An asparagine on one of the target's strands lies at the heart of this site, within reach of both CDR1 and CDR2 of a nanobody. The target is a predicted NTP binding protein from Hahella that contains a STAS domain. Every structure and binding outcome here is a computer prediction, not a measurement.

Target sequence, possibly a single domain: MSARLTCAKDAQSKEMALSISGIVDLSNVADLLAEGEKAVQAADATSPLRIDVSLVENAQSVLISLLLRLVAAAEAKGLNVSVSGLTGKMFDIARVSGVETVLPLADEAV

Starting nanobody: QVQLVETGGGLVQPGGSLRLSCTASGFTSRINIMTWYRQAPGKQRELVAVINLRTGVTNYTDSVRGRFTISRDNTKNMVYLQMNSLKPEDTAVYYCNVAFRKSWGQGTQVTVSS

Computed backbone of the complex, before any changes:
Amino acid sequence: MSARLTCAKDAQSKEMALSISGIVDLSNVADLLAEGEKAVQAADATSPLRIDVSLVENAQSVLISLLLRLVAAAEAKGLNVSVSGLTGKMFDIARVSGVETVLPLADEAV
Amino acid sequence: QVQLVETGGGLVQPGGSLRLSCTASGFTSRINIMTWYRQAPGKQRELVAVINLRTGVTNYTDSVRGRFTISRDNTKNMVYLQMNSLKPEDTAVYYCNVAFRKSWGQGTQVTVSS
Repeated sequence: MSARLTCAKDAQSKEMALSISGIVDLSNVADLLAEGEKAVQAADATSPLRIDVSLVENAQSVLISLLLRLVAAAEAKGLNVSVSGLTGKMFDIARVSGVETVLPLADEAV
Repeated sequence: QVQLVETGGGLVQPGGSLRLSCTASGFTSRINIMTWYRQAPGKQRELVAVINLRTGVTNYTDSVRGRFTISRDNTKNMVYLQMNSLKPEDTAVYYCNVAFRKSWGQGTQVTVSS
């Protein structure tokens, strides 16, 4: 499977993770967006939401477009959202595109 | 080194108020979301309140909505939990955290007793 989107709630922290894995490209991004928007609409507003892209492979710029739309959907619903795992080449693409300050990137201290 | 310090706990009568403070330090990038949790004896830690430091958006668990207010200090990396109309069931150790982190401070004890 070239890409997957899953959503889970941590039993202890009650925090939610919307995880994207695999290869995100033009052939699958629309389906991933539809899945992600559905998960956002079902989310509990009291739970903070992390959109995690750390398992995305060979990331392409279309991933940035996906993230922007998912973040917009989450913020429109009043969720507290952050994005994690945007590193290396994809962080550089976000910076060159002028969007790294618009995305709510998570603290990277681990 | 990441550090979270909670202060402001104490003993109060039902109907009273307390203001808790949280200082977060040791982070290398912007902190986007801060949370308050509480843990009563023999119970699981539960989420109480959430604030987005970028947008100011807040959310609360139902049991404290309308009584507790989470807020931020615009000039410092601090968040507060104003607790009004306190009830005995609010008795717990209160913890702040940066969302999606597993770094816990010592917490601050809140005891509501007649």

Numbering is sequential along each chain rather than by an antibody scheme. Mutations are always in the nanobody, and each variant is built on and compared with the incumbent, the best design so far.

## Variant 1

Is the modelled interaction likely to be reinforced by S29→G + F100→L? S29 in CDR1 hydrogen-bonds to target D107 and E108. F100 in CDR3 rests against target E15, P48, L49 and R50, and its backbone bonds to E15.

No, it is likely to be badly undermined. No reliable placement emerges. Losing a hydroxyl and a broad ring may loosen both loops.

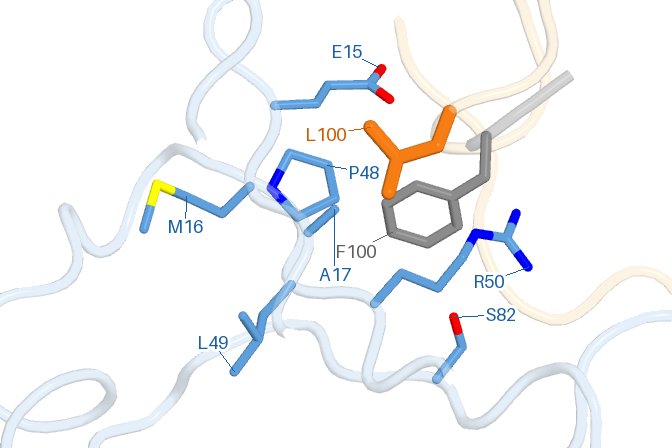
F100→L near target E15, P48 and R50, with the old side chain gray, the new one orange and target residues blue. These views use one predicted model apiece and draw its polar contacts as dashes; the description keeps to bonds found in a majority of the models.

## Variant 2

Gain, loss or no change from S29→L + T35→I + F100→L? Besides the same two positions, this alters T35 in CDR1, which grazes target P48.

A large predicted loss. L29 lies against target E108 without hydrogen bonding, and I35 reaches E15 and P48. L100 keeps target R50 but shifts toward S84, A106 and E108, suggesting that leucine cannot hold the ring's place.

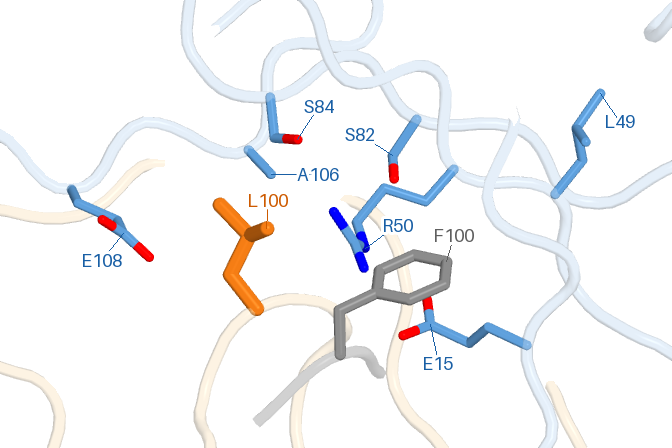
F100→L with target R50, S84, A106 and E108.

## Variant 3

What verdict would you give S29→P + I51→L + V57→R? S29 bonds to target D107 and E108. In CDR2, I51 brushes target N80, the central asparagine, and V57 bonds to it through the backbone.

Favourable; predicted binding goes up, and this becomes the incumbent. P29 rests on target D107, R57 lies along G78 and N80, and L51 makes no lasting contact. Binder R30 gains a backbone bond to target D107, and binder N52 bonds to N80 as binder N59 lets go. Proline may steady CDR1 while arginine covers more surface, but neither effect is isolated.

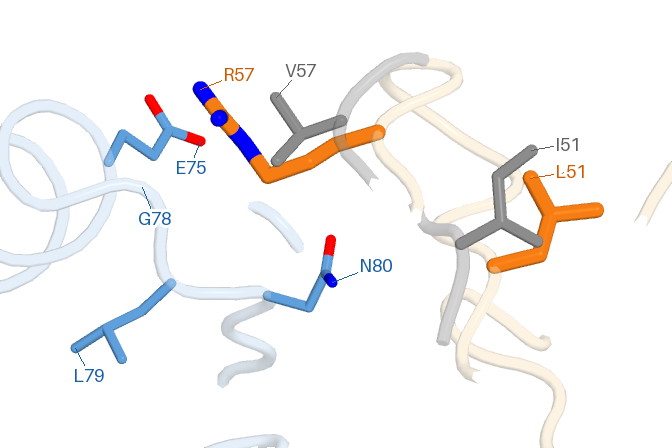
V57→R + I51→L beside target G78 and N80.

## Variant 4

Is T28→I + R57→I + R101→N predicted to bind more tightly than the incumbent? T28 in CDR1 has no stable contact, R57 covers target G78 and N80, and R101 in CDR3 skims V110.

No, less tightly. I28 and N101 hold nothing, and I57 keeps only target G78. Binder N52 and R54 lose their bonds to target N80 and V102, so a shorter side chain at 57 may unsettle CDR2.

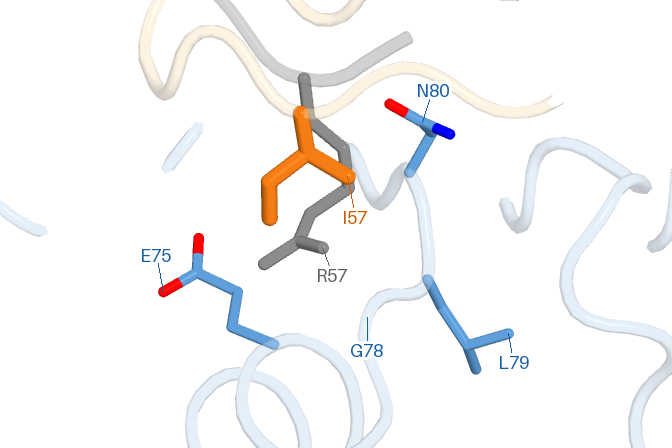
R57→I beside target G78 and N80.

## Variant 5

Is the modelled interaction likely to be reinforced by F100→N + R101→L? F100 occupies the target's E15, P48, L49 and R50 patch, while R101 only skims V110.

No, it is likely to be severely undermined. N100 leaves the patch to bond with the target's D107 backbone, L101 meets A109, and framework Y37 loses its bond to target E15. A small amide probably cannot replace the ring's nonpolar surface.

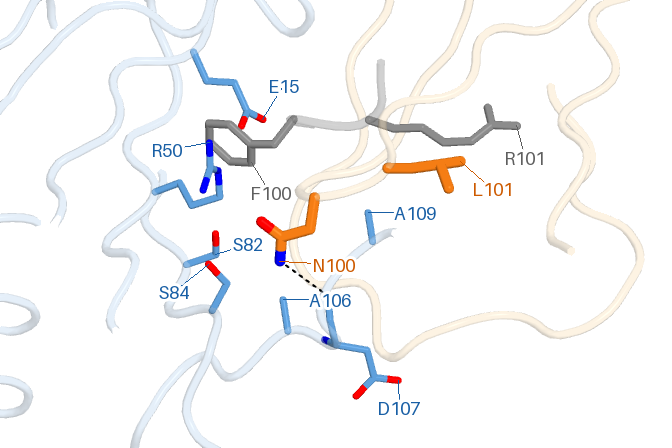
F100→N + R101→L near target R50, D107 and A109.

## Variant 6

Gain, loss or no change from N52→Q + R54→M? In CDR2, N52 hydrogen-bonds to target N80, while R54 bonds to the V102 backbone and leans on P104.

A predicted gain, and both mutations join the incumbent. Q52 still touches target N80 and reaches the V81 backbone, plausibly thanks to its extra length. M54 spreads over target V102, L103 and P104, a nonpolar stretch that should suit methionine. Binder R57 and N59 also form bonds to target N80. The credit belongs to the pair.

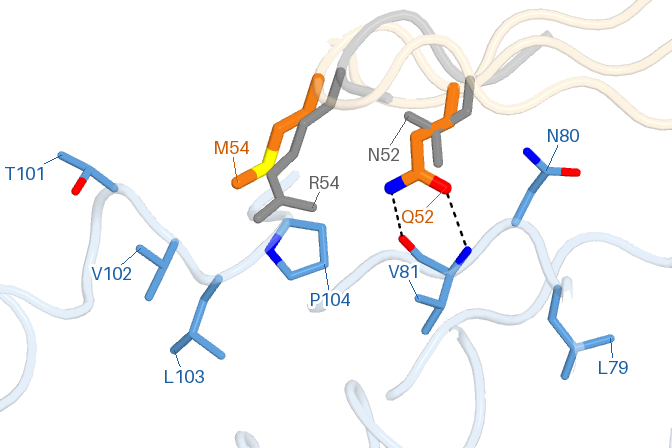
N52→Q + R54→M with target N80, V81 and V102 to P104.

## Variant 7

What verdict would you give R57→V + V98→I? R57 now bonds to the target's E75 backbone, covers G78 and bonds to N80 through its own backbone. V98 in CDR3 touches target A109.

Unfavourable; predicted binding falls steeply, with no dependable docking. Valine served in the starting design but cannot offer the side-chain bond to target E75, on which the altered CDR2 may rely. The bulkier I98 could also contribute.

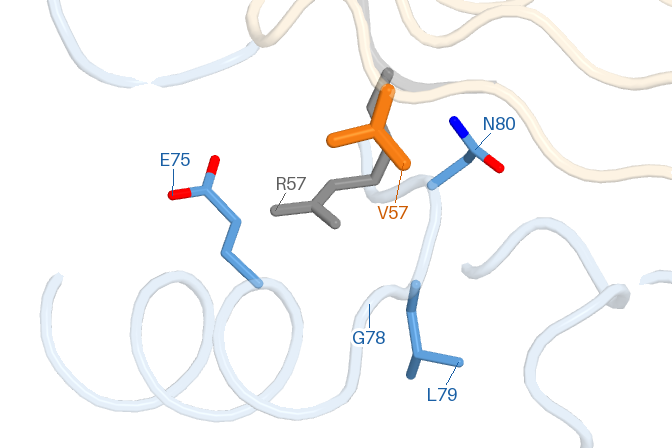
R57→V overlaid on the incumbent's pose, near target E75, G78 and N80.

## Variant 8

Is R30→E + N32→Y + F100→Y predicted to bind more tightly than the incumbent? In CDR1, R30 contacts target L105 and D107, and N32 bonds to the P104 and L105 backbone. F100's patch now includes target M16.

No, far less tightly, and the placement is uncertain. Glutamate might repel target D107, and either tyrosine might crowd its neighbours.

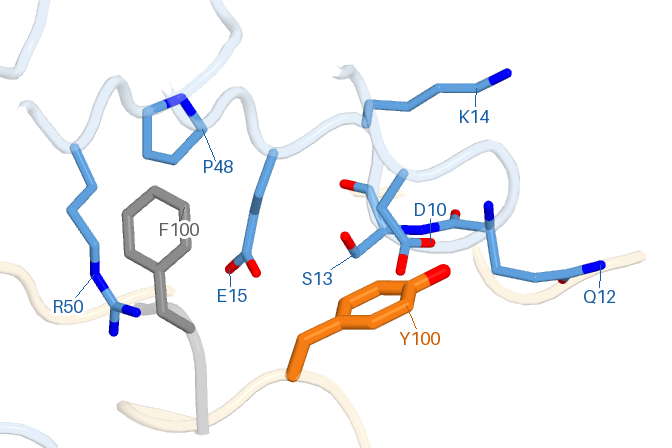
F100→Y overlaid on the incumbent's pose, near target E15, P48 and R50.

## Variant 9

Is the modelled interaction likely to be reinforced by V50→F + V98→Y + S103→A? V50 in CDR2 sits against target P48 and N80. In CDR3, V98 touches target A109 and S103 grazes V110.

No, it is likely to be greatly undermined. The nanobody docks differently: F50 keeps only target N80, Y98 meets E108, and A103 holds nothing. The rings probably need more room than the valines leave.

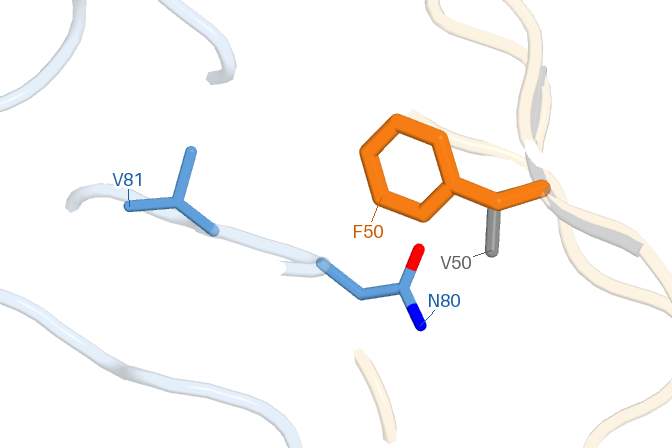
V50→F near target N80 and V81, with the old binder overlaid on the new pose.

## Variant 10

Gain, loss or no change from P29→S + Q52→N + M54→R? P29 touches target D107, Q52 bonds to the V81 backbone, and M54 covers V102 to P104.

A predicted loss. S29 still touches target D107, but N52 misses V81. R54 forms a salt bridge with target E75 while keeping only P104 of the nonpolar stretch. That charge pair apparently fails to repay the lost contacts.

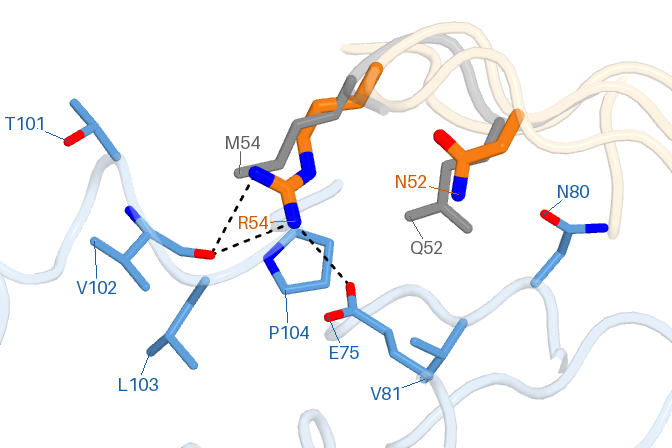
M54→R + Q52→N with target E75, V81 and P104.

## Variant 11

What verdict would you give P29→M + R30→T + F100→Y? P29 and R30 both meet target D107, and F100 fills the patch around P48.

Unfavourable; predicted binding drops sharply, leaving no trustworthy arrangement. Tyrosine's hydroxyl may fit poorly, but CDR1 also loses rigidity and a positive charge, so the cause is unresolved.

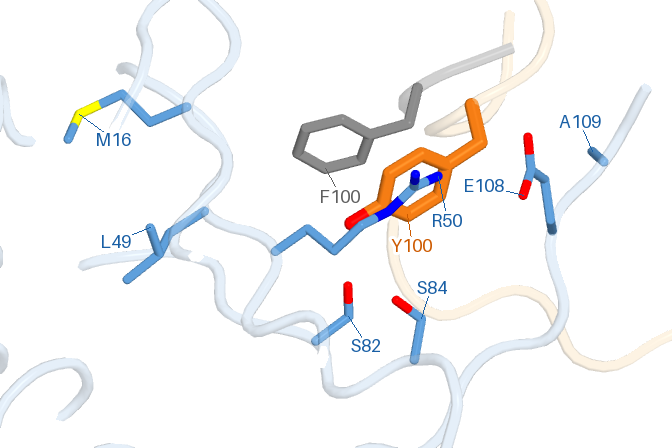
F100→Y overlaid on the incumbent's pose, near target M16, L49 and R50.

## Variant 12

Is P29→S + R57→V predicted to bind more tightly than the incumbent? P29 rests on target D107, and R57 spans E75, G78 and N80.

No, much less tightly, with no convincing complex. P29→S was part of a milder loss in variant 10, whereas R57→V also accompanied a large one in variant 7. That points to the missing arginine without proving it.

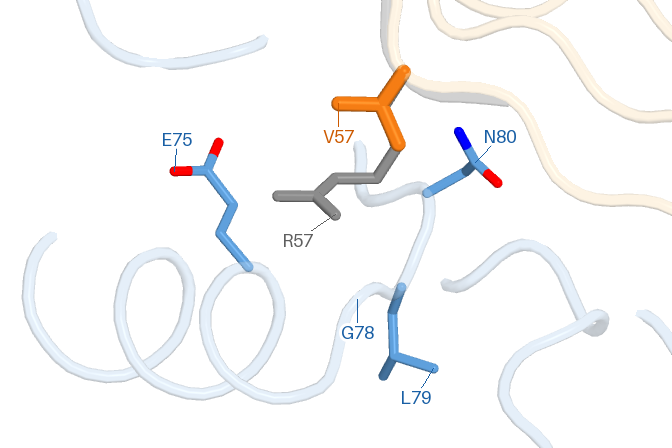
R57→V overlaid on the incumbent's pose, beside target E75, G78 and N80.

## Variant 13

Is the modelled interaction likely to be reinforced by N32→G + R101→V? N32 bonds to the target's P104 and L105 backbone, and R101 lies against A109.

No, it is likely to be heavily undermined, and the docking is unreliable. Glycine removes the amide and may loosen CDR1, while valine removes a positive charge near the target's acidic tail.

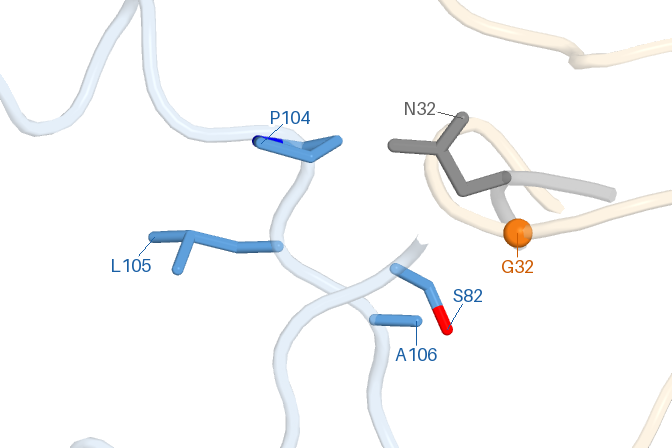
N32→G overlaid on the incumbent's pose, near target P104 and L105.

## Variant 14

Gain, loss or no change from F100→H + S103→E? F100 nestles among target E15, M16 and P48 to R50, while S103 grazes V110.

A large predicted loss, without a credible placement. Histidine's ring may be too small and polar, and glutamate could be unwelcome near the acidic tail.

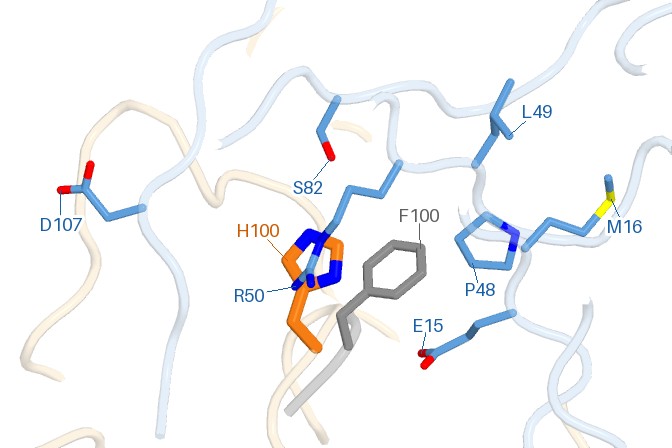
F100→H overlaid on the incumbent's pose, near target E15, P48 and R50.

## Variant 15

What verdict would you give R57→S + F100→I + R101→K? R57 reaches target E75, G78 and N80, F100 covers the P48 patch, and R101 touches A109.

Unfavourable; predicted binding goes far down, and the complex is poorly defined. Lysine preserves charge, so the shortened side chain at 57 and the missing ring are likelier causes.

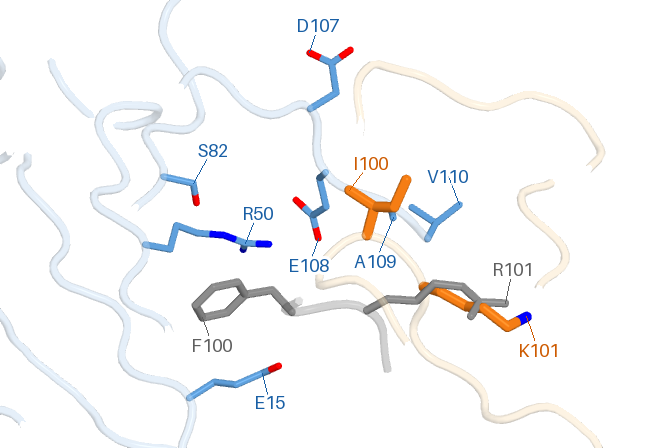
F100→I + R101→K overlaid on the incumbent's pose, near target E15, R50 and A109.

## Variant 16

Is R30→K + M54→W predicted to bind more tightly than the incumbent? R30 contacts target L105 and bonds to D107 through its backbone, while M54 covers V102 to P104.

No, far less tightly, with no reliable fit. Rigid tryptophan may be too bulky where methionine can bend, although lysine could share the blame.

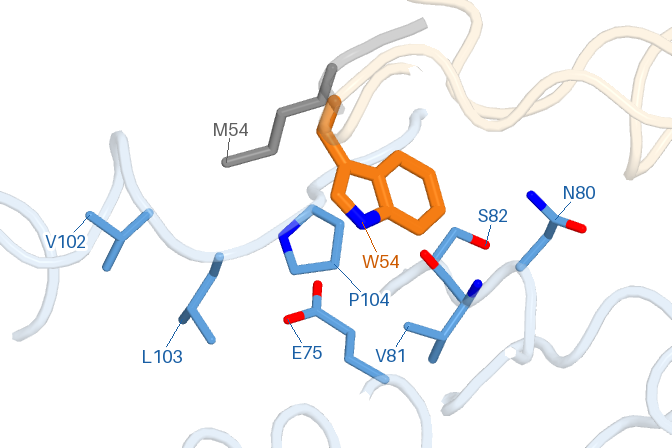
M54→W overlaid on the incumbent's pose, near target V102, L103 and P104.

## What the target wants

The best design is variant 6, carrying S29→P + I51→L + N52→Q + R54→M + V57→R. Its interface is confidently modelled, and it is predicted to bind better than the start.

Final sequence: QVQLVETGGGLVQPGGSLRLSCTASGFTPRINIMTWYRQAPGKQRELVAVLQLMTGRTNYTDSVRGRFTISRDNTKNMVYLQMNSLKPEDTAVYYCNVAFRKSWGQGTQVTVSS

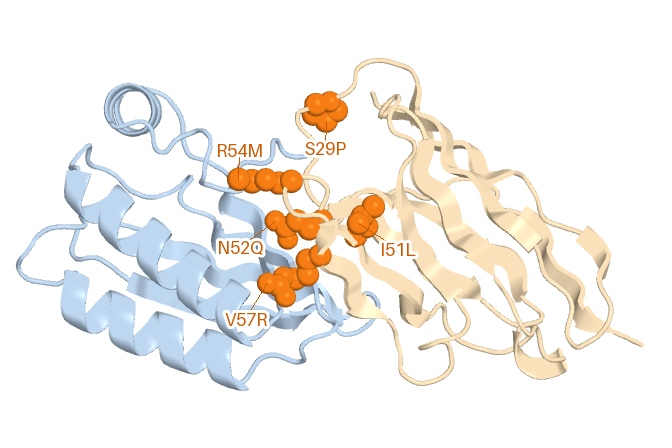
The final complex, with the target pale blue, the binder pale orange and side chains that differ from the start as orange spheres.

Since mutations always came in groups, preferences at single positions are inferences. The predictions favour phenylalanine at binder position 100, against target P48 to R50; every variant replacing it fares far worse. Around target N80, they favour a compact valine at binder position 50, glutamine at 52 reaching the V81 backbone, arginine at 57 reaching the E75 backbone, and a hydrogen-bonding asparagine at 59. Along target V102 to D107, they favour flexible, nonpolar methionine at binder position 54, the amide of N32, and P29 and R30 beside the aspartate.

The predictions argue against large rings at binder positions 50, 54 and 98, short side chains at 57, and added negative charge facing the target's acidic tail.